The target was a Rieske domain-containing protein from Gemmatimonadota.

Target sequence: MRWRRNYDMVDQNQSHVWTRVAGLDQCAPGNLLGVEADGLRIVLANVDGTIYALEDQCSHQDLPLSDGYLEDDQVECIYHGARFDACTGTATALPGIKPVTTFNVDIRGGDIYVEIAG

Starting nanobody, numbered sequentially: EVQLVESGGGLVQPGGSLTLSCAASGFTVSDRSSAWYRQAPGKKRELVAGIADVGITRYADSVKGRFTISRDNAKNSVYLQMNSLRAEDTAVYYCAAKLWIGGGEIKIQYWGQGTLVTVSS

The two are predicted to dock like this:
Amino acid sequence: MRWRRNYDMVDQNQSHVWTRVAGLDQCAPGNLLGVEADGLRIVLANVDGTIYALEDQCSHQDLPLSDGYLEDDQVECIYHGARFDACTGTATALPGIKPVTTFNVDIRGGDIYVEIAG
Amino acid sequence: EVQLVESGGGLVQPGGSLTLSCAASGFTVSDRSSAWYRQAPGKKRELVAGIADVGITRYADSVKGRFTISRDNAKNSVYLQMNSLRAEDTAVYYCAAKLWIGGGEIKIQYWGQGTLVTVSS
Repeated sequence: MRWRRNYDMVDQNQSHVWTRVAGLDQCAPGNLLGVEADGLRIVLANVDGTIYALEDQCSHQDLPLSDGYLEDDQVECIYHGARFDACTGTATALPGIKPVTTFNVDIRGGDIYVEIAG
Repeated sequence: EVQLVESGGGLVQPGGSLTLSCAASGFTVSDRSSAWYRQAPGKKRELVAGIADVGITRYADSVKGRFTISRDNAKNSVYLQMNSLRAEDTAVYYCAAKLWIGGGEIKIQYWGQGTLVTVSS
């Protein structure tokens, strides 16, 4: 009998976990908040009370989106002026072409949780 | 304690110039991204100009060629030089800066309390 097959189905490398990254009061409407969790840089965007989470890296370079700003539902990179939809990560203004990775968000008891690979 | 204090606002005629200052304390501006925002009555707050920690600057289309953001590390201050002012530039102007806190785990934006600029003939 092979225990390895059953163990492979519960392998932590194939699971995602919800990680608390900030308090909701730390990311007011209209703001970006840069966070780091488990070695991953993430930018949170509060679009009129709804929190979205994106990889904190402009798709062209390793420069952080969290240094930029939020205009309505668009995140703009301060370094190159590329813009991305906060909900989908889709590039919406040049020089942005490639999308930015997004993460699922859950608000629990006034805290922001992000689903990331464990 | 992190503080940002704006000054230099006032009444100015169209076509005039004004320099806004933002004095920072509790951190050094040379290591941080800073920006000027403005909010006119009944409108959402909008970015006017930004300066990255590495010195790259960005401007809203409406102010390009008229406004210049700069940083003076010796005075730990950020400035906004506003030239060729128009009535549409009337707003409360806010200084903002982004800082890592919690041992580098969270980068949040701090705001000043604002300074009023009125452009009228």

All structures and binding outcomes below were predictions, with no measured affinities behind them.

In trial 1, A52Y and I106T left the binder's predicted hold on the target looser than that of the starting design, which remained the current lead. Ala52 in CDR2 had rested against target Tyr79, and Ile106 in CDR3 against target Leu33. The variant could not be placed reliably on the target. Crowding by tyrosine and loss of nonpolar contact with threonine were both plausible causes.

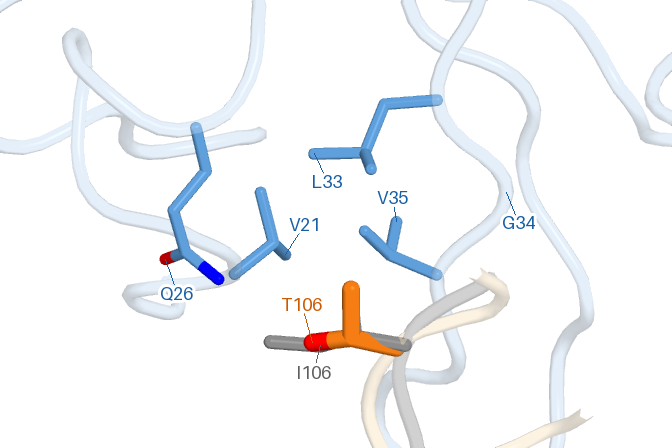
I106T near target Leu33, Gly34 and Val35, with the old side chain gray, the new one orange and the target residues blue. Dashes in these pictures mark polar contacts in a single prediction; the discussion ignores those that don't recur across predictions.

Once R58K and K98Y were made in trial 2, the modelled interaction was undermined, and both were discarded. Arg58 in CDR2 had touched target Ile78. Lys98 in CDR3 had hydrogen-bonded to the backbone of target Ser66 and Gly68 while lying against Ser66 and Asp67. No dependable complex emerged, but tyrosine seemed a poor substitute for a flexible, positive side chain beside backbone oxygens and an acid.

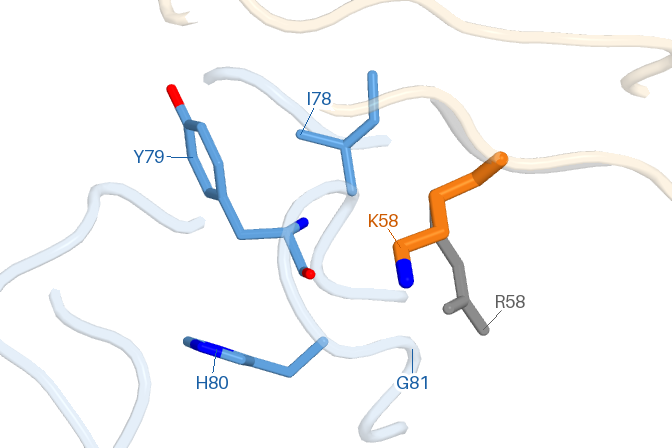
R58K, overlaid on the earlier pose, near target Ile78, Tyr79 and His80.

Trial 3 introduced D53K and K98G, which tended to worsen predicted binding and were not kept. Asp53 in CDR2 had only grazed target Tyr79, whereas glycine at binder position 98 removed the side chain that bonded to target Ser66 and Gly68. That loss was the more obvious suspect, although the variant's placement was uncertain and the charge reversal could also have mattered.

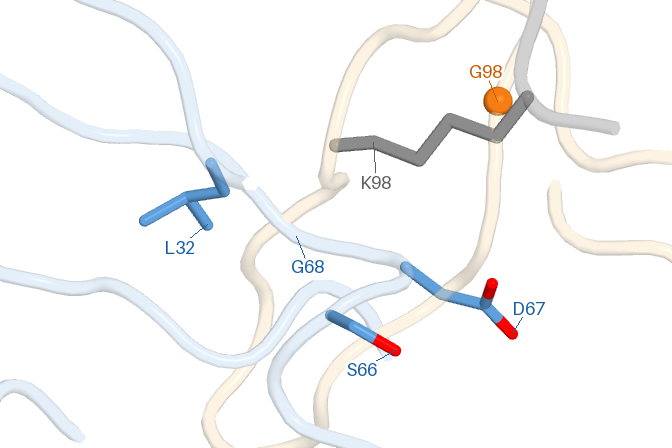
K98G, overlaid on the earlier pose, beside target Ser66, Asp67 and Gly68.

In trial 4, computed binding after D53E and I106R deteriorated, so the current lead stood. The first mutation lengthened an acid at the fringe of target Tyr79. The second put a charge where isoleucine had met target Leu33, probably a poor match for that nonpolar side chain, though no trustworthy structure was available to confirm it.

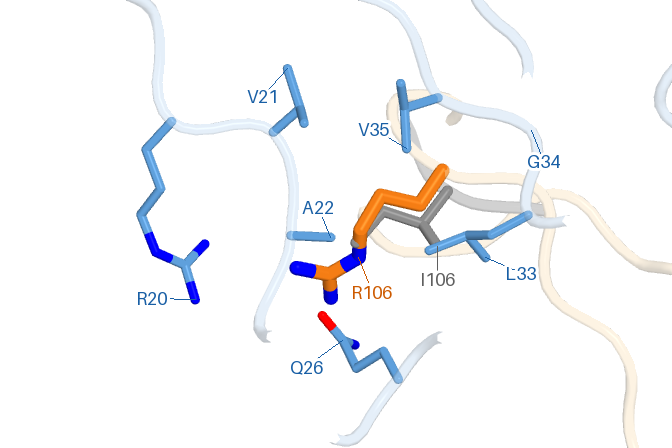
I106R near target Val21, Gln26 and Leu33.

Once R58I and E105Y were introduced in trial 5, the nanobody became a weaker predicted binder, and the pair was dropped. Binder Arg58 had lain against target Ile78, and Glu105 in CDR3 had shared a main-chain hydrogen bond with target Glu36. Isoleucine could in principle still pack, and tyrosine still offered a backbone, so the old contacts did not explain the result. The new ones were unresolved.

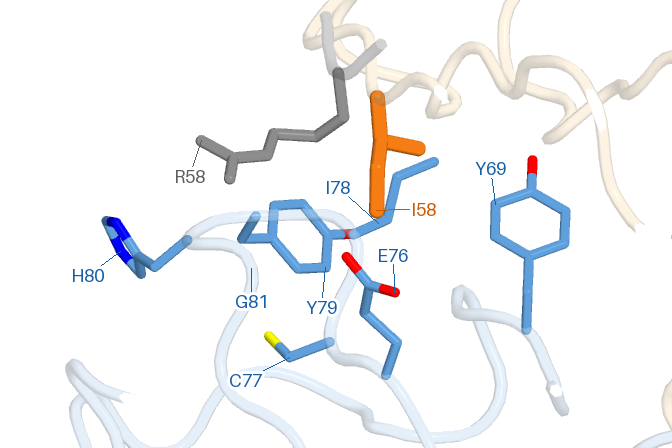
R58I near target Tyr69, Glu76 and Ile78.

In trial 6, R58Q and I106V left the modelled grip looser and were set aside. Both shortened binder side chains that had touched nonpolar target residues, Ile78 and Leu33 respectively, and glutamine also removed a charge. Reduced packing was a possible cause, but the variant had no well-defined binding mode.

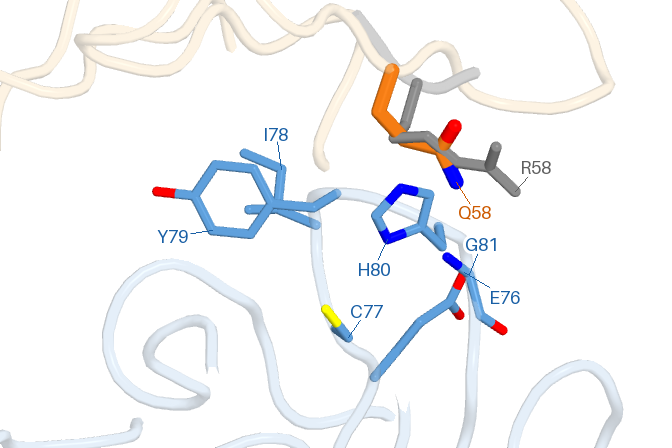
R58Q near target Glu76, Ile78 and Tyr79.

Once E105T and K107V were made in trial 7, the predicted interaction was greatly strengthened, and this variant became the current lead. Lys107 in CDR3 had formed a salt bridge with target Asp67 and a hydrogen bond with Ser66. Val107 gave these up but kept the packing and main-chain hydrogen bond with target Gly34. Binder position 105 exchanged its backbone bond to target Glu36 for one to Arg41.

Elsewhere, Arg32 in CDR1 took up a salt bridge with target Asp67, and binder Ala52 reached target Ile78, while binder Trp100 lost contact with target Gly34 and Val35. Threonine and valine are beta-branched and favor extended backbones, which may have suited pairing with this target strand. Neither mutation could be credited alone.

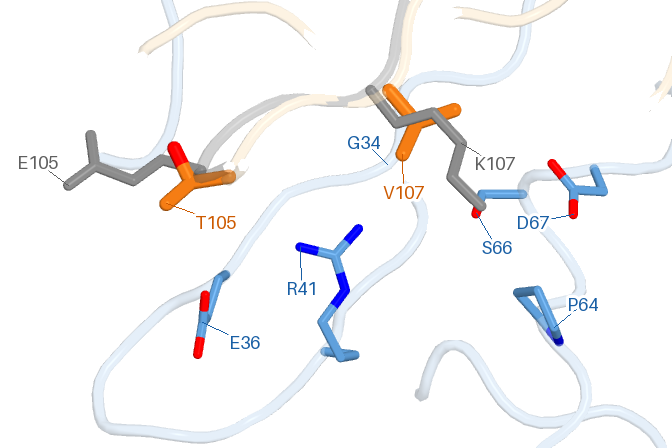
K107V and E105T beside target Gly34, Glu36, Arg41 and Asp67.

Trial 8 brought V107K and Q109E, which tended to worsen computed binding and were rejected. The restored Lys107 regained target Ser66 and Asp67, but binder Arg32 and Ser33 lost their salt bridge and hydrogen bond to that aspartate. Gln109 in CDR3 had brushed target Asn31, and Glu109 made no lasting contact. Lysine may have competed with CDR1 for Asp67, so that gaining one salt bridge cost another, although the added acid could have contributed.

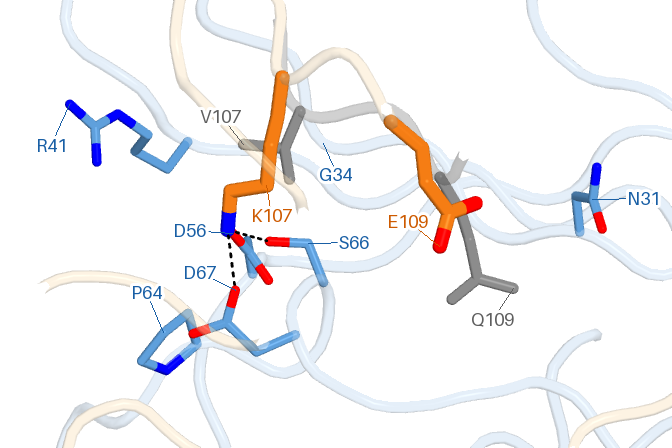
V107K and Q109E near target Asn31, Gly34, Ser66 and Asp67.

In trial 9, predicted binding after R58K and G103D deteriorated sharply, and the current lead was retained. There, binder Arg58 had hydrogen-bonded to the backbone of target Ile78, Tyr79 and His80. Lys58 instead lay against target Tyr69 and formed a salt bridge with Glu76, close to the like-charged Arg83. Neither residue at CDR3 position 103 held a steady contact, but binder Thr105 switched its backbone bond from target Arg41 to Glu36. Lysine may have been unable to replace arginine's broad, multiply bonding guanidinium group, or losing glycine may have strained the loop.

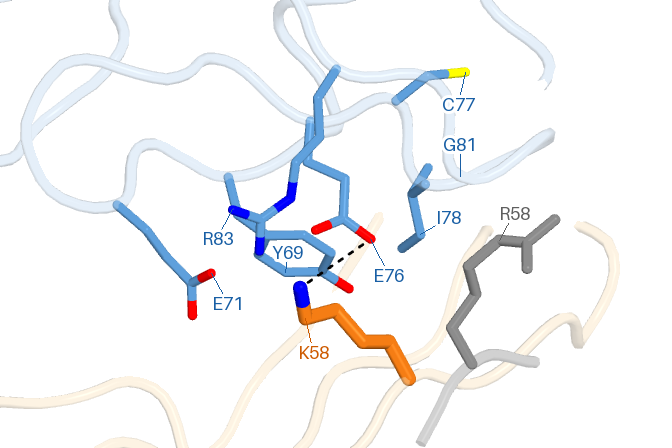
R58K among target Tyr69, Glu76, Ile78 and Arg83.

In trial 10, R58K and Q109Y left the computed hold far looser, and neither was carried forward. The binder again lost the arginine that bonded to the target backbone from Ile78 to His80, while a bulky ring replaced the glutamine skimming target Asn31. The complex could not be modelled with confidence. Two large setbacks sharing R58K cast suspicion on it without isolating it.

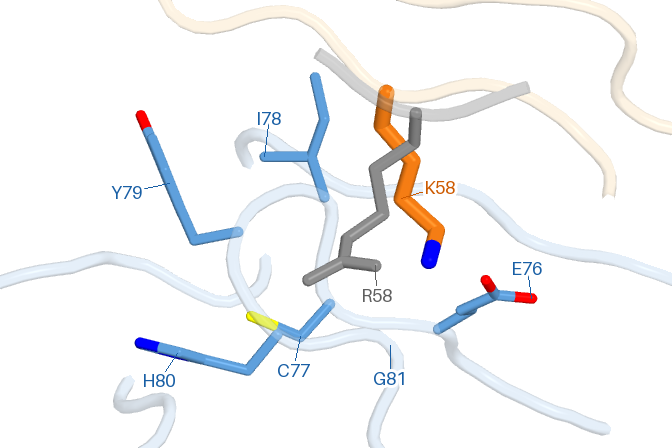
R58K beside target Ile78, Tyr79 and His80.

Once T105I and I106M were introduced in trial 11, the nanobody became a tighter predicted binder and took over as the current lead. Contacts shifted along CDR3. Ile105 gave up threonine's backbone bond to target Arg41 and covered Leu33, previously the partner of binder Ile106. Met106 formed a main-chain hydrogen bond with target Gly34 and lay across Gly34, Val35, Glu36 and Arg41. The pair plausibly extended contact along the strand while keeping a nonpolar partner for target Leu33.

Binder Ala35 also met target Tyr69, and framework Tyr37 bonded to the backbone of target Leu70. Binder Asp53 moved clear of the like-charged target Asp67, although CDR1 lost some packing there and framework Glu46 approached target Glu71.

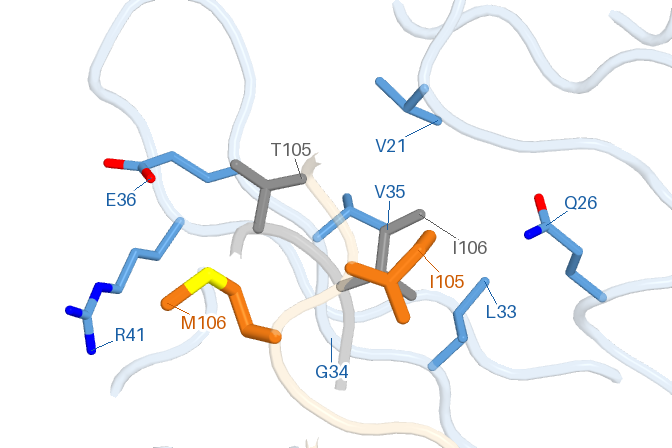
I106M and T105I along target Leu33 to Glu36, with Arg41.

Once S33K and G50Y were made in trial 12, the modelled interaction was severely undermined, and both were discarded. Ser33 in CDR1 had hydrogen-bonded to the backbone of target Asp67 and nestled against Tyr69, a ring that Gly50 in CDR2 only just reached. No reliable arrangement was found, perhaps because the larger side chains left too little room for that ring.

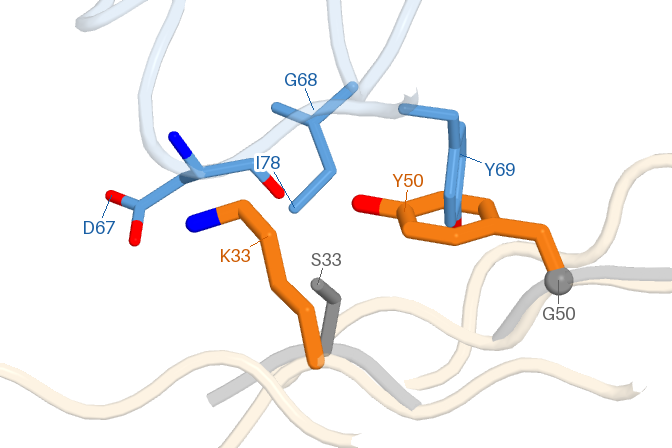
S33K and G50Y, overlaid on the earlier pose, near target Asp67, Tyr69 and Ile78.

Trial 13 paired S33R with V54L, which worsened predicted binding greatly and left the current lead in place. Arginine replaced the small binder serine beside target Asp67 and Tyr69, and leucine enlarged a CDR2 residue resting on target Tyr79. The new geometry was uncertain, but crowding may have outweighed any attraction between arginine and the nearby aspartate.

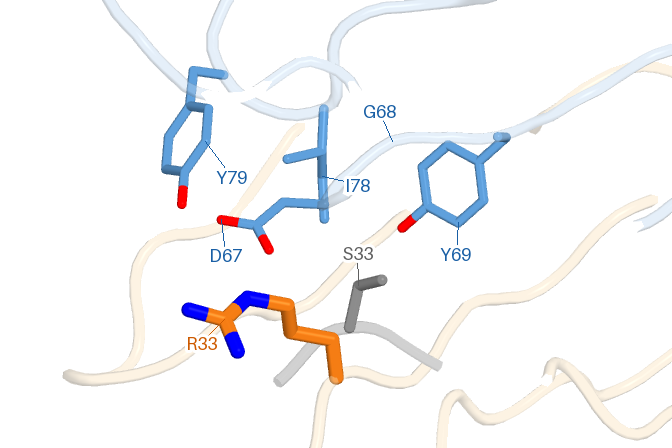
S33R near target Asp67, Tyr69 and Tyr79.

In trial 14, computed binding after S33Y and V107T deteriorated steeply, and the pair was dropped. Tyrosine added bulk beside target Tyr69. Binder Val107 had paired with the backbone of target Gly34 and touched Ser66, and threonine offered a similar shape with more polarity. Without a credible complex, crowding at the first site could not be distinguished from an ill-suited hydroxyl at the second.

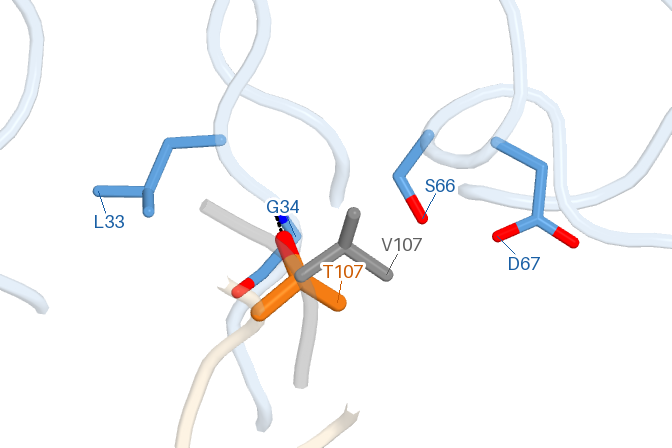
V107T beside target Gly34, Ser66 and Asp67.

Once S33N and I105K were introduced in trial 15, the nanobody became a much weaker predicted binder, so neither was kept. Asparagine enlarged the residue bonded to target Asp67, and lysine put a charge where isoleucine had covered target Leu33. Either could have spoiled the fit, and the variant's contacts remained undetermined.

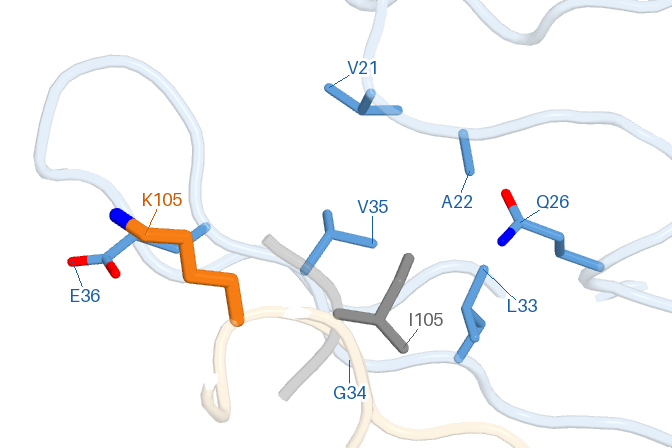
I105K, overlaid on the earlier pose, near target Val21, Gln26 and Leu33.

In trial 16, R58I and V107L left the modelled hold far looser and were rejected. In the current lead, binder Arg58 lay against target Tyr69 and formed a salt bridge with Glu76, which isoleucine could not do. Lys58 had made those same contacts in trial 9, so they alone did not ensure a good result. Leucine, larger than valine and not beta-branched, may also have fitted poorly by target Gly34 and Ser66. No convincing placement emerged to test either idea.

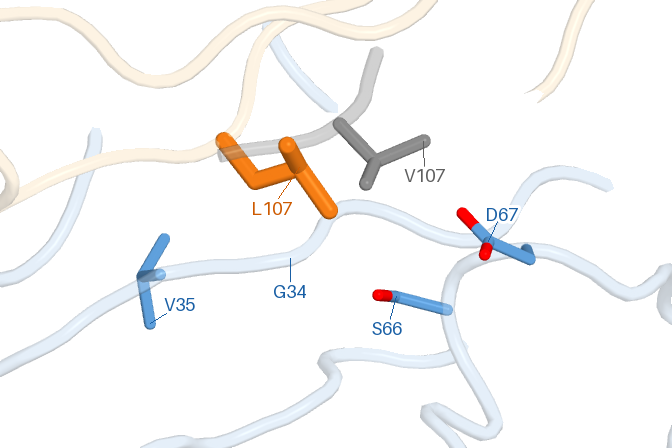
V107L near target Gly34, Val35 and Ser66.

Once S33T and I105V were made in trial 17, the predicted interaction was badly undermined, and the current lead stood. Binder Thr33 kept serine's contacts and added target Ile78. Val105 left target Leu33 for a backbone bond to Arg41, and binder Met106 picked up the leucine. Binder Ala52 and Asp53 lost their packing and hydrogen bond with target Tyr79, and binder Gly104 lost its main-chain bond to target Glu36. Even these conservative mutations apparently shifted both CDR2 and CDR3.

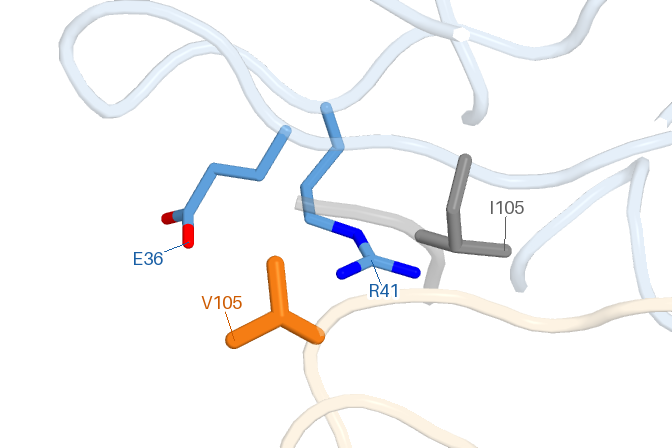
I105V near target Glu36 and Arg41, with the old binder overlaid on the new pose.

Trial 18 combined I51L and I108Y, which tended to worsen computed binding and were not adopted. Ile51 in CDR2 had made a backbone hydrogen bond to target Tyr69, whereas Leu51 merely grazed Tyr69 and Ile78. Tyr108 in CDR3 kept target Leu33 and added Gln26, and framework Lys44 gained a salt bridge with target Asp48. However, binder Ala35, Tyr37 and Leu47 lost contacts with target Tyr69, Leu70 and Glu71 respectively. Losses along that strand seemed to outweigh the gains.

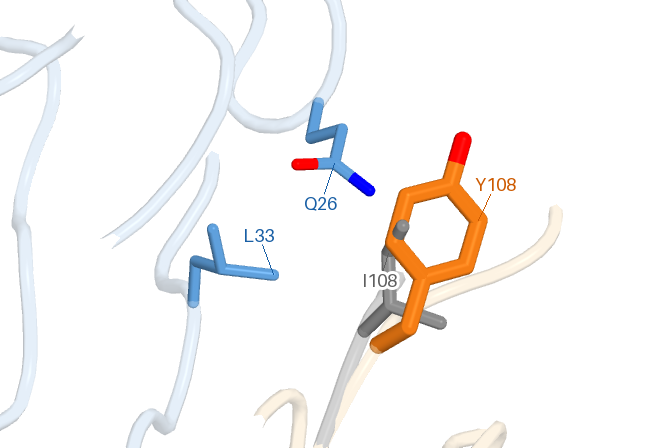
I108Y beside target Gln26 and Leu33.

The best design overall came from trial 11. It carried E105I, I106M and K107V relative to the start and was predicted to bind far better, with a confidently modelled interface.

Final sequence: EVQLVESGGGLVQPGGSLTLSCAASGFTVSDRSSAWYRQAPGKKRELVAGIADVGITRYADSVKGRFTISRDNAKNSVYLQMNSLRAEDTAVYYCAAKLWIGGGIMVIQYWGQGTLVTVSS

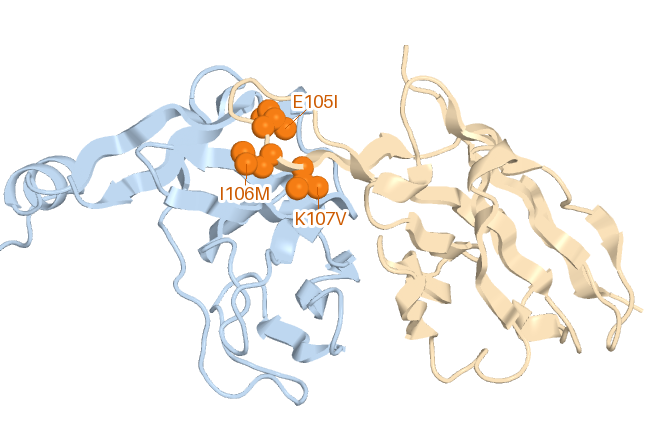
The final complex, with the target pale blue, the binder pale orange and the side chains that differ from the start as orange spheres.

Against this target, the predictions favored a CDR3 that paired its backbone with target Gly34 and Glu36 and carried nonpolar side chains: Ile105 and Ile108 against target Leu33, a flexible Met106 reaching target Arg41, and a compact Val107 beside target Ser66. They also favored a small Ser33 next to target Asp67 and Tyr69, positive Arg32 and Lys98 around that aspartate, and Arg58 near target Glu76. CDR2 contacts with target Ile78 and Tyr79, and framework contacts from target Tyr69 to Asp72, supported the rest of the interface.

Because mutations came in pairs, preferences at single positions remained inferences. With that caution, the predictions argued against enlarging binder position 33, replacing Arg58 or Lys98, placing charges at positions 105 to 107, or trading contacts along the target's Tyr69 strand for new ones elsewhere.